Nanobody substitutions against a bacterial mRNA interferase

Target, a bacterial mRNA interferase: MQCRRGEIWLVNLDPTIGAEIRKTRPAVIVSSDAIGKLPIRLIAPITDWKPYFSGNLWHIQIEPNRINGLSKVSAIDTLQIRGIDTKRLVRKLGKVSDELMRKTTQAIALVIDYEEERGR

Starting nanobody (both chains are numbered sequentially, without an antibody numbering scheme): QVQLQESGGGLVQAGGSLRLSCAASGRIRRNYVMGWFRQAPGKEREFVAAISWLRDSTYDADSVKGRFAISRDNAKNTVYLQMNSLKPEDTAVYYCAAGKILRLNISEGDVDYWGQGTQVTVSS

The two are predicted to dock like this:
């Protein structure tokens, strides 16, 4: 199944354990398209927005619109980034804006503790 | 080692404004959160506001929401706290703080670096 970075798909996340986000949910493809033919992608799941998420640097708020195909104010959860087989992809819902993908990428960098010295 | 130096405190009448500055000496990594705490006499130090360099995100305590605004100047390695509509209840020593944290509502125990504090006094 063909998918591209920045697209939002319904993804079957089961089975899971503990606090892992489960069920079939929207998720954004965050891996590089340079992966090519490999049947693996990295995704960040999308859940309902909660007000206290505004303090969490790993939660990116996304407003629903016709382009992204979401029905309600939601959170991209970059702490729960996951490698998945493309067989888990159910259907495409839409895509995220370039600006929101940039913010999502920055949140992933924080979560994985990526550091780049300033002023180099 | 990072050193934090606050400035801009002083005496102001209720309803007035002050801007606090916190200059950092040394390198503040992009994955740090910086912010402000305050401590009134006889009270515990409490969170005021925080900002993330990388995410460009801010968070304010409920007691100051809408009146205080945190901002930054990356070129000067400085964080600011704009305090408007000041009340006598805002009287406290204000401390700059920094830590490697993923949440903007910082607890005192998560802070790696503290400033020495600057006094803000709001007269009625």

All structures and binding outcomes here are computational predictions, and none has been measured.

1. The first step combined Y59R in CDR2 with L104S in CDR3. Binder Y59 had rested against target G55, while binder L104 made a backbone hydrogen bond to that glycine and packed against target L57. The predicted binding outlook was strongly negative, so the starting design remained the parent. The variant could not be placed on the target with confidence. Losing an aromatic ring and a leucine from the same target loop probably removed too much packing, though either substitution might have been responsible.

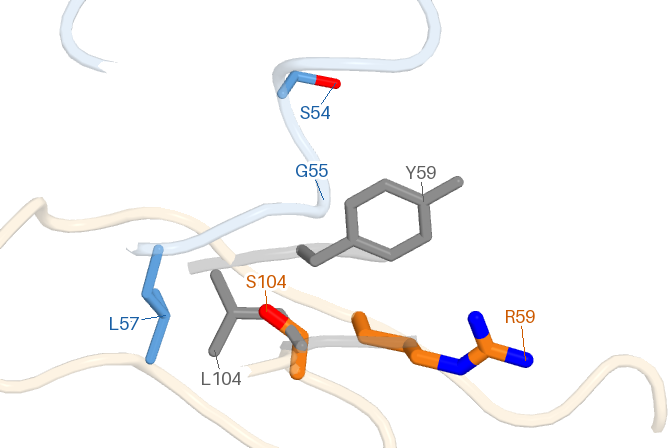
L104S and Y59R near target S54, G55 and L57, with old side chains in gray, new ones in orange and target residues in blue. In every panel, a dashed line is a polar contact in that particular model; a bond that most other predictions lack is treated as absent in the text.

2. N31L replaced a CDR1 asparagine that hydrogen-bonded to target D113 and E115. The model had this variant binding about as well as the parent, and it was not kept. Leucine cannot form those side-chain bonds and found no lasting contact. The pose shifted, and binder R27 and R29 lost their salt bridges to target E117 and E115. New packing of binder Y32 on target L110 and binder L104 on target G55 may have compensated.

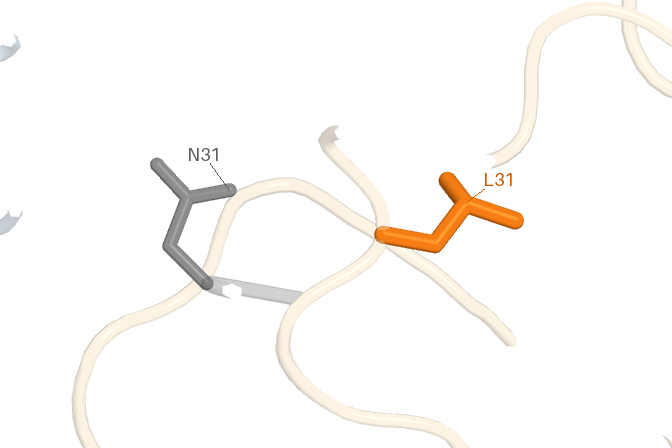
N31L, with the old binder laid onto the new pose and no target residue close enough to be drawn.

3. Next came Y59D, I101N and R103G together. Binder Y59 had contacted target G55, and in CDR3, I101 had only grazed target L57, while R103 hydrogen-bonded to target N56 and lay against W58. Following these substitutions, the target was predicted to be bound far more weakly, and the parent stayed. No reliable pose emerged. Glycine would give up the arginine's side-chain contacts and loosen the loop, and aspartate is a poor stand-in for a ring, but the individual effects could not be separated.

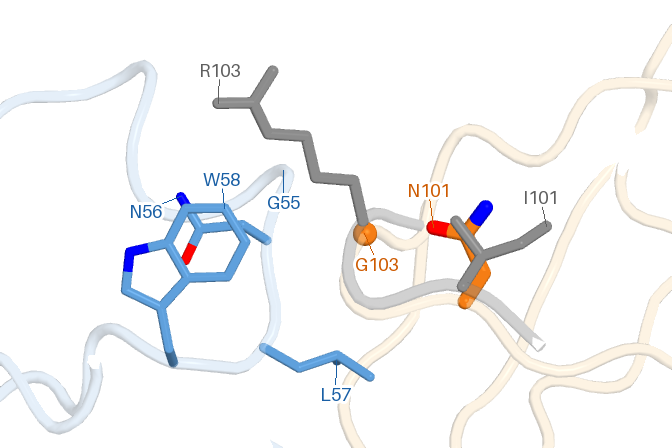
R103G and I101N beside target G55, N56, L57 and W58.

4. R30Y changed a CDR1 arginine that packed against target R118. Its computed outlook was negative, and it was dropped. The tyrosine did find target Y114, but over in CDR2, binder R55 lost contact with target I60 and binder Y59 with target G55. Accommodating a rigid ring at this edge may have disturbed the fit elsewhere.

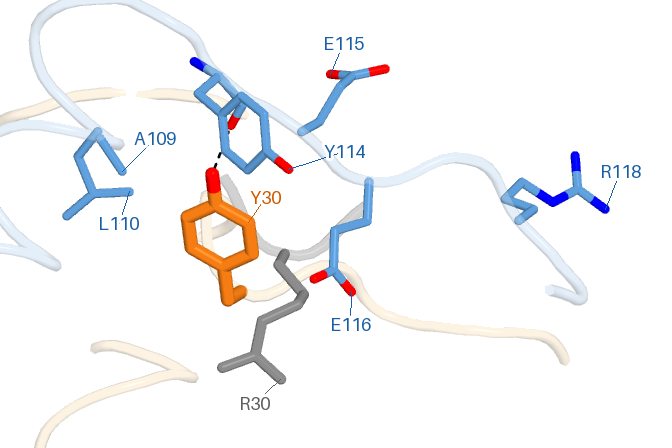
R30Y with target A109, L110, Y114, E115, E116 and R118.

5. R55M altered a CDR2 arginine that hydrogen-bonded to the backbone of target L57 and H59 and packed against L57, I60 and L110. This made the binder better in the prediction, and the variant became the parent. Methionine kept target L57 and L110 and added K103, Q106 and A107 along the helix. A flexible, uncharged chain probably suits this largely nonpolar patch, and it avoids putting a positive charge beside target K103. Elsewhere, binder L104 gained packing on target G55, and binder R27 switched its salt bridge from target E117 to E115.

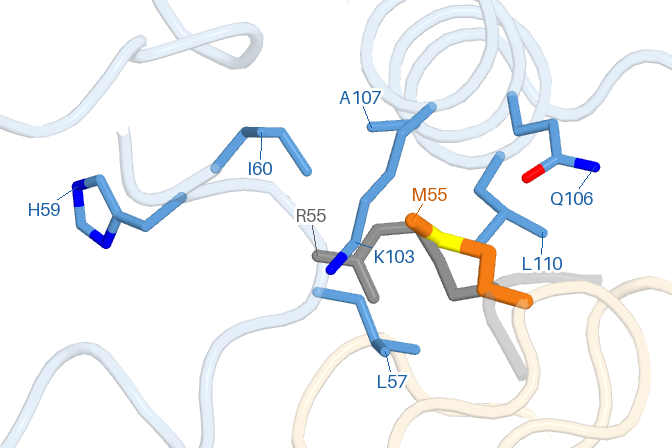
R55M among target L57, H59, I60, K103, Q106, A107 and L110.

6. S52R replaced a small CDR2 serine that sat against target L57. With it, the target was expected to be bound far worse than by the parent, so it was discarded. The model could not settle on a credible complex. There was probably no room for a long, charged side chain against that leucine.

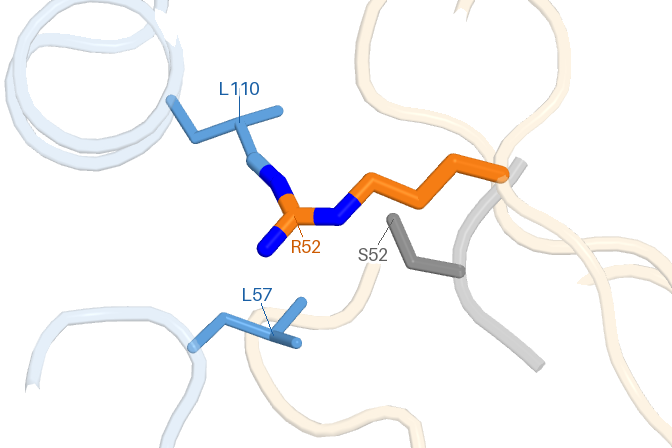
S52R beside target L57 and L110.

7. S57Y changed a CDR2 serine that had only glancing contact with target L57 and K103. The predicted outlook was neutral, and the parent was retained. The ring packed against target L57 and I60, while binder R27 lost its salt bridge to target E115. There appeared to be space for an aromatic here, but filling it brought no net benefit.

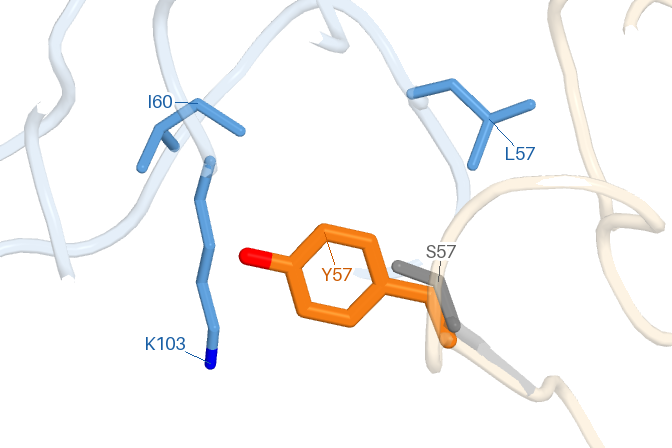
S57Y near target L57, I60 and K103.

8. This step combined R29F in CDR1 with S52G and Y59F. Binder R29 had packed against target E115, binder S52 against target L57, and binder Y59 against target S54 and G55. The trio made the modelled binding worse and was not carried forward. Neither F29 nor G52 held a contact, and F59 kept only target G55. Binder N31 also lost its hydrogen bond to target D113, and binder M55 came off target L110. Gains by binder W53 on target L110 and by binder N31 and K100 on target E115 apparently fell short. Each substitution shed some contact, so none could be singled out.

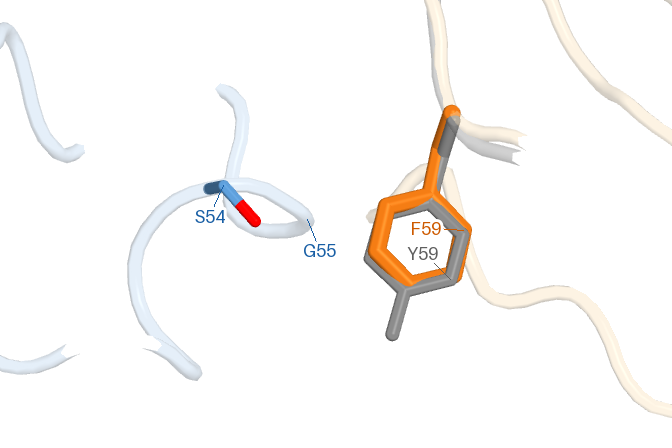
Y59F beside target S54 and G55.

9. S57G and I101N changed two binder residues that only brushed target L57, with S57 also grazing target K103. Afterward, the target was predicted to be bound about as well as by the parent, which stayed. Binder G57 had no persistent contact, and N101 skimmed target L57 much as isoleucine had. Both positions looked peripheral, which suggested that the trouble in step 3 came mainly from Y59D, R103G or both.

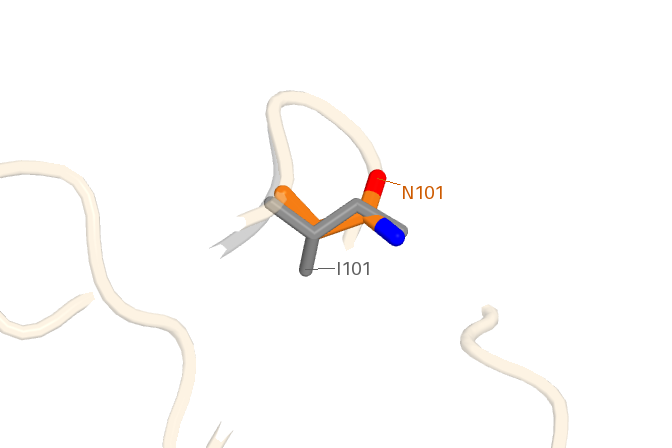
I101N, with no target residue close enough to be drawn.

10. R30S was paired with K100Y in CDR3. In the parent, binder R30 packed against target E115 and formed a salt bridge with E116, while binder K100 formed one with target D113. The computed outlook was positive, and this became the new parent. Binder S30 hydrogen-bonded to target E115 through the backbone, Y100 hydrogen-bonded to target D113, and binder R29 gained a salt bridge to D113. A small residue at position 30 may have let CDR1 settle against the acidic stretch in a way tyrosine did not, although R30S was not tried alone.

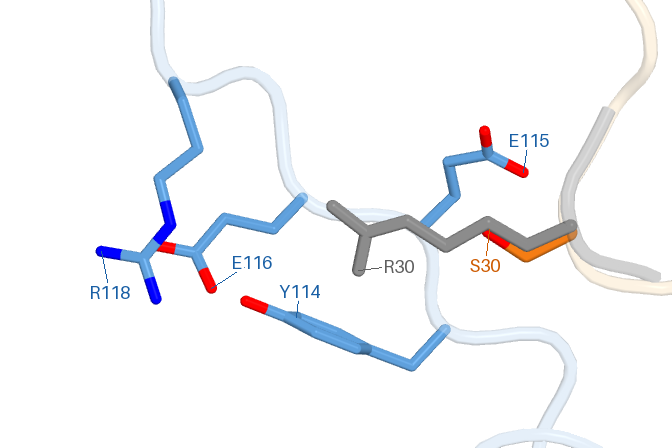
R30S near target Y114, E115, E116 and R118.

11. N31R came with S57F. Binder N31 had hydrogen-bonded to target D113, and binder S57 had been in faint contact with target L57. The pair made predicted binding far worse and was rejected. Locally, both looked productive: R31 formed salt bridges with target D113 and E115, bonded to the D113 backbone and reached L110, while F57 packed against target L57, I60 and K103. However, binder R27 and S30 lost their bonds to target E115, and binder R29 lost its bridge to target D113. The new arginine may have displaced its neighbors from their acidic partners. The tolerance for tyrosine at position 57 also pointed toward N31R, without proving it.

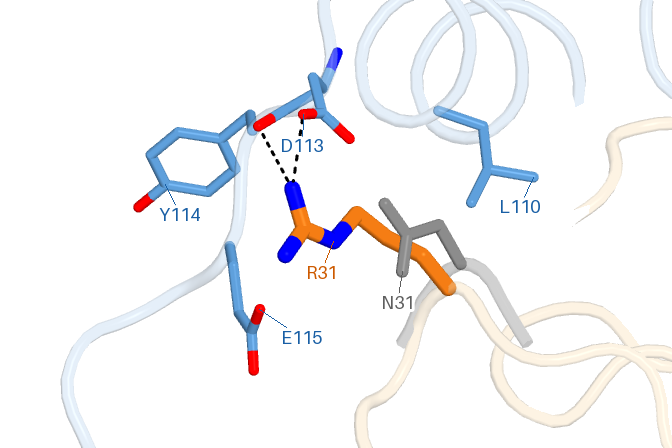
N31R with target L110, D113, Y114 and E115.

12. G99A added a methyl group at a CDR3 position with no regular target contact. Following it, the target was expected to be bound as well as before, and the parent was unchanged. Alanine made no stable contact either, and the loop seemed to accommodate it without gaining anything.

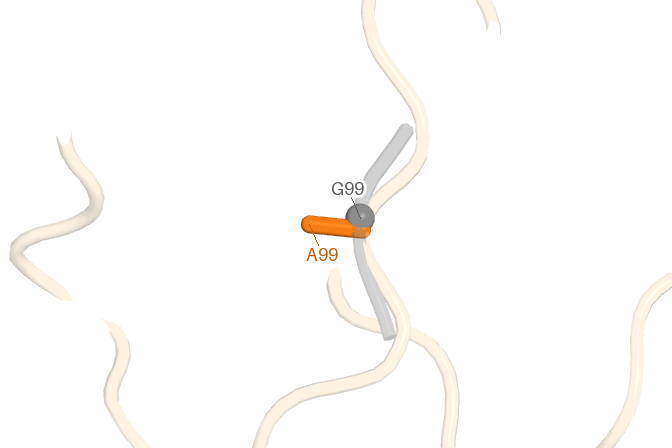
G99A, with no target residue near enough to be shown.

13. D56G in CDR2 was combined with Y100K and I101S. Binder D56 and I101 had no consistent contact in the parent, and binder Y100 hydrogen-bonded to target D113. The predicted outlook was positive, and all three were carried forward. The restored K100 again formed a salt bridge with target D113, S101 grazed target L57, and G56 stayed out of contact. Binder R29 lost its bridge to target D113, and binder L102 lost contact with target V111. Lysine may be the better partner for the aspartate, or glycine may have eased the CDR2 turn beside M55, but the contacts did not clearly explain the gain.

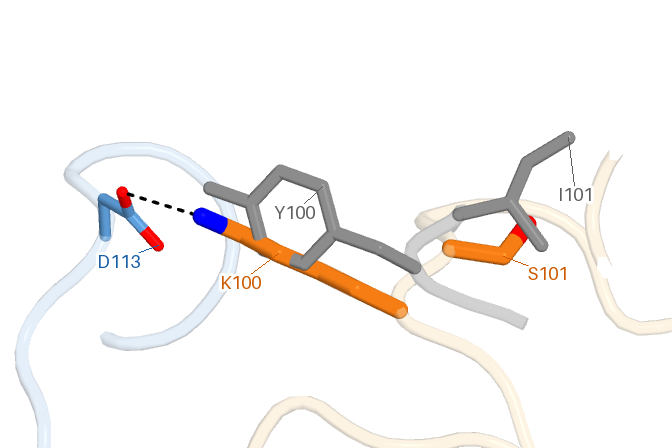
Y100K and I101S with target D113.

14. I106L, S107E and D112A changed three later CDR3 residues, none in sustained contact with the target. They made no real difference to modelled binding and were not kept. The replacements also stayed off the interface, which probably explains why even the changes in charge mattered so little.

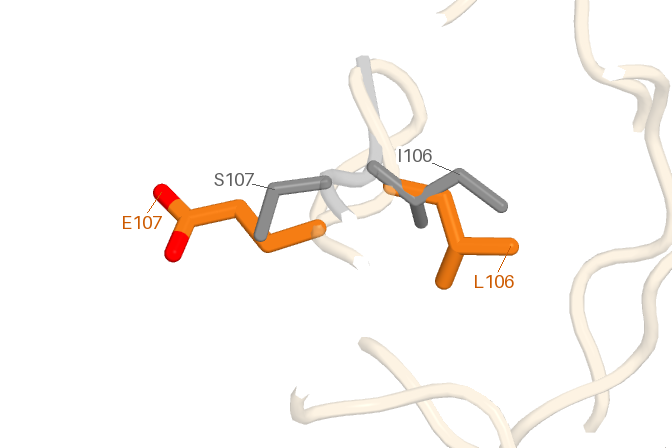
I106L and S107E, with no target residue close enough to be drawn.

15. S52T added a methyl group to the binder serine lying against target L57. With this substitution, the target was predicted to be bound far worse, so the parent stood. Threonine still touched target L57, but binder M55 lost target L57 and A107, and binder Y59 lost target S54. The branched side chain may have wedged CDR2 away from the surface. Together with the arginine and glycine variants, this suggested a snug site that serine just filled.

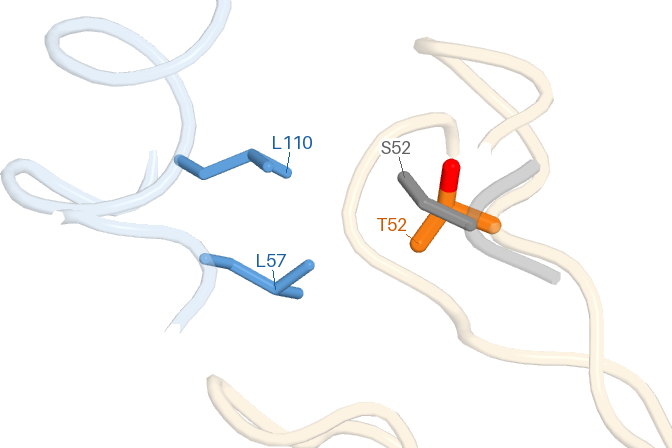
S52T beside target L57 and L110.

The best design was the one from step 13. It differed from the start by R30S, R55M, D56G and I101S, had a confidently modelled interface, and was predicted to bind far better than the starting nanobody.

Its sequence: QVQLQESGGGLVQAGGSLRLSCAASGRIRSNYVMGWFRQAPGKEREFVAAISWLMGSTYDADSVKGRFAISRDNAKNTVYLQMNSLKPEDTAVYYCAAGKSLRLNISEGDVDYWGQGTQVTVSS

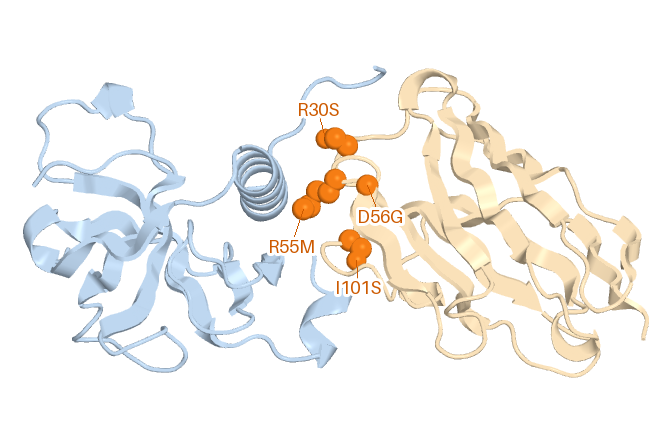
The whole final complex, with the target in pale blue, the binder in pale orange and the side chains that differ from the start as orange spheres.

For this target, the predictions favor close, mostly nonpolar packing around its L57 and the helix from K103 to L110. Methionine at binder position 55, the only substitution predicted to help on its own, spans both, and binder L54 also covers target Q106 and L110. Binder position 52 is best left as serine, since even threonine was poorly tolerated.

Along the target's S54 to W58 segment, the models favor keeping binder Y59, L102, R103 and L104. The two leucines pair their backbones with target L57 and G55, while L102 and R103 lie against target W58. Evidence for the individual side chains is less direct, because they were changed only in combinations or, for L102, not at all.

At the target's acidic D113 and E115, the predictions favor positive charges at binder positions 29 and 100, asparagine at 31 and a small residue at 30. They argue against a ring at 30, extra bulk at 52, stripping side chains from the CDR3 contact strip and, more tentatively, arginine at 31. Binder positions 57, 99, 101, 106, 107 and 112 appear to have some latitude. New contacts there or anywhere else should be weighed against those the neighboring residues lose.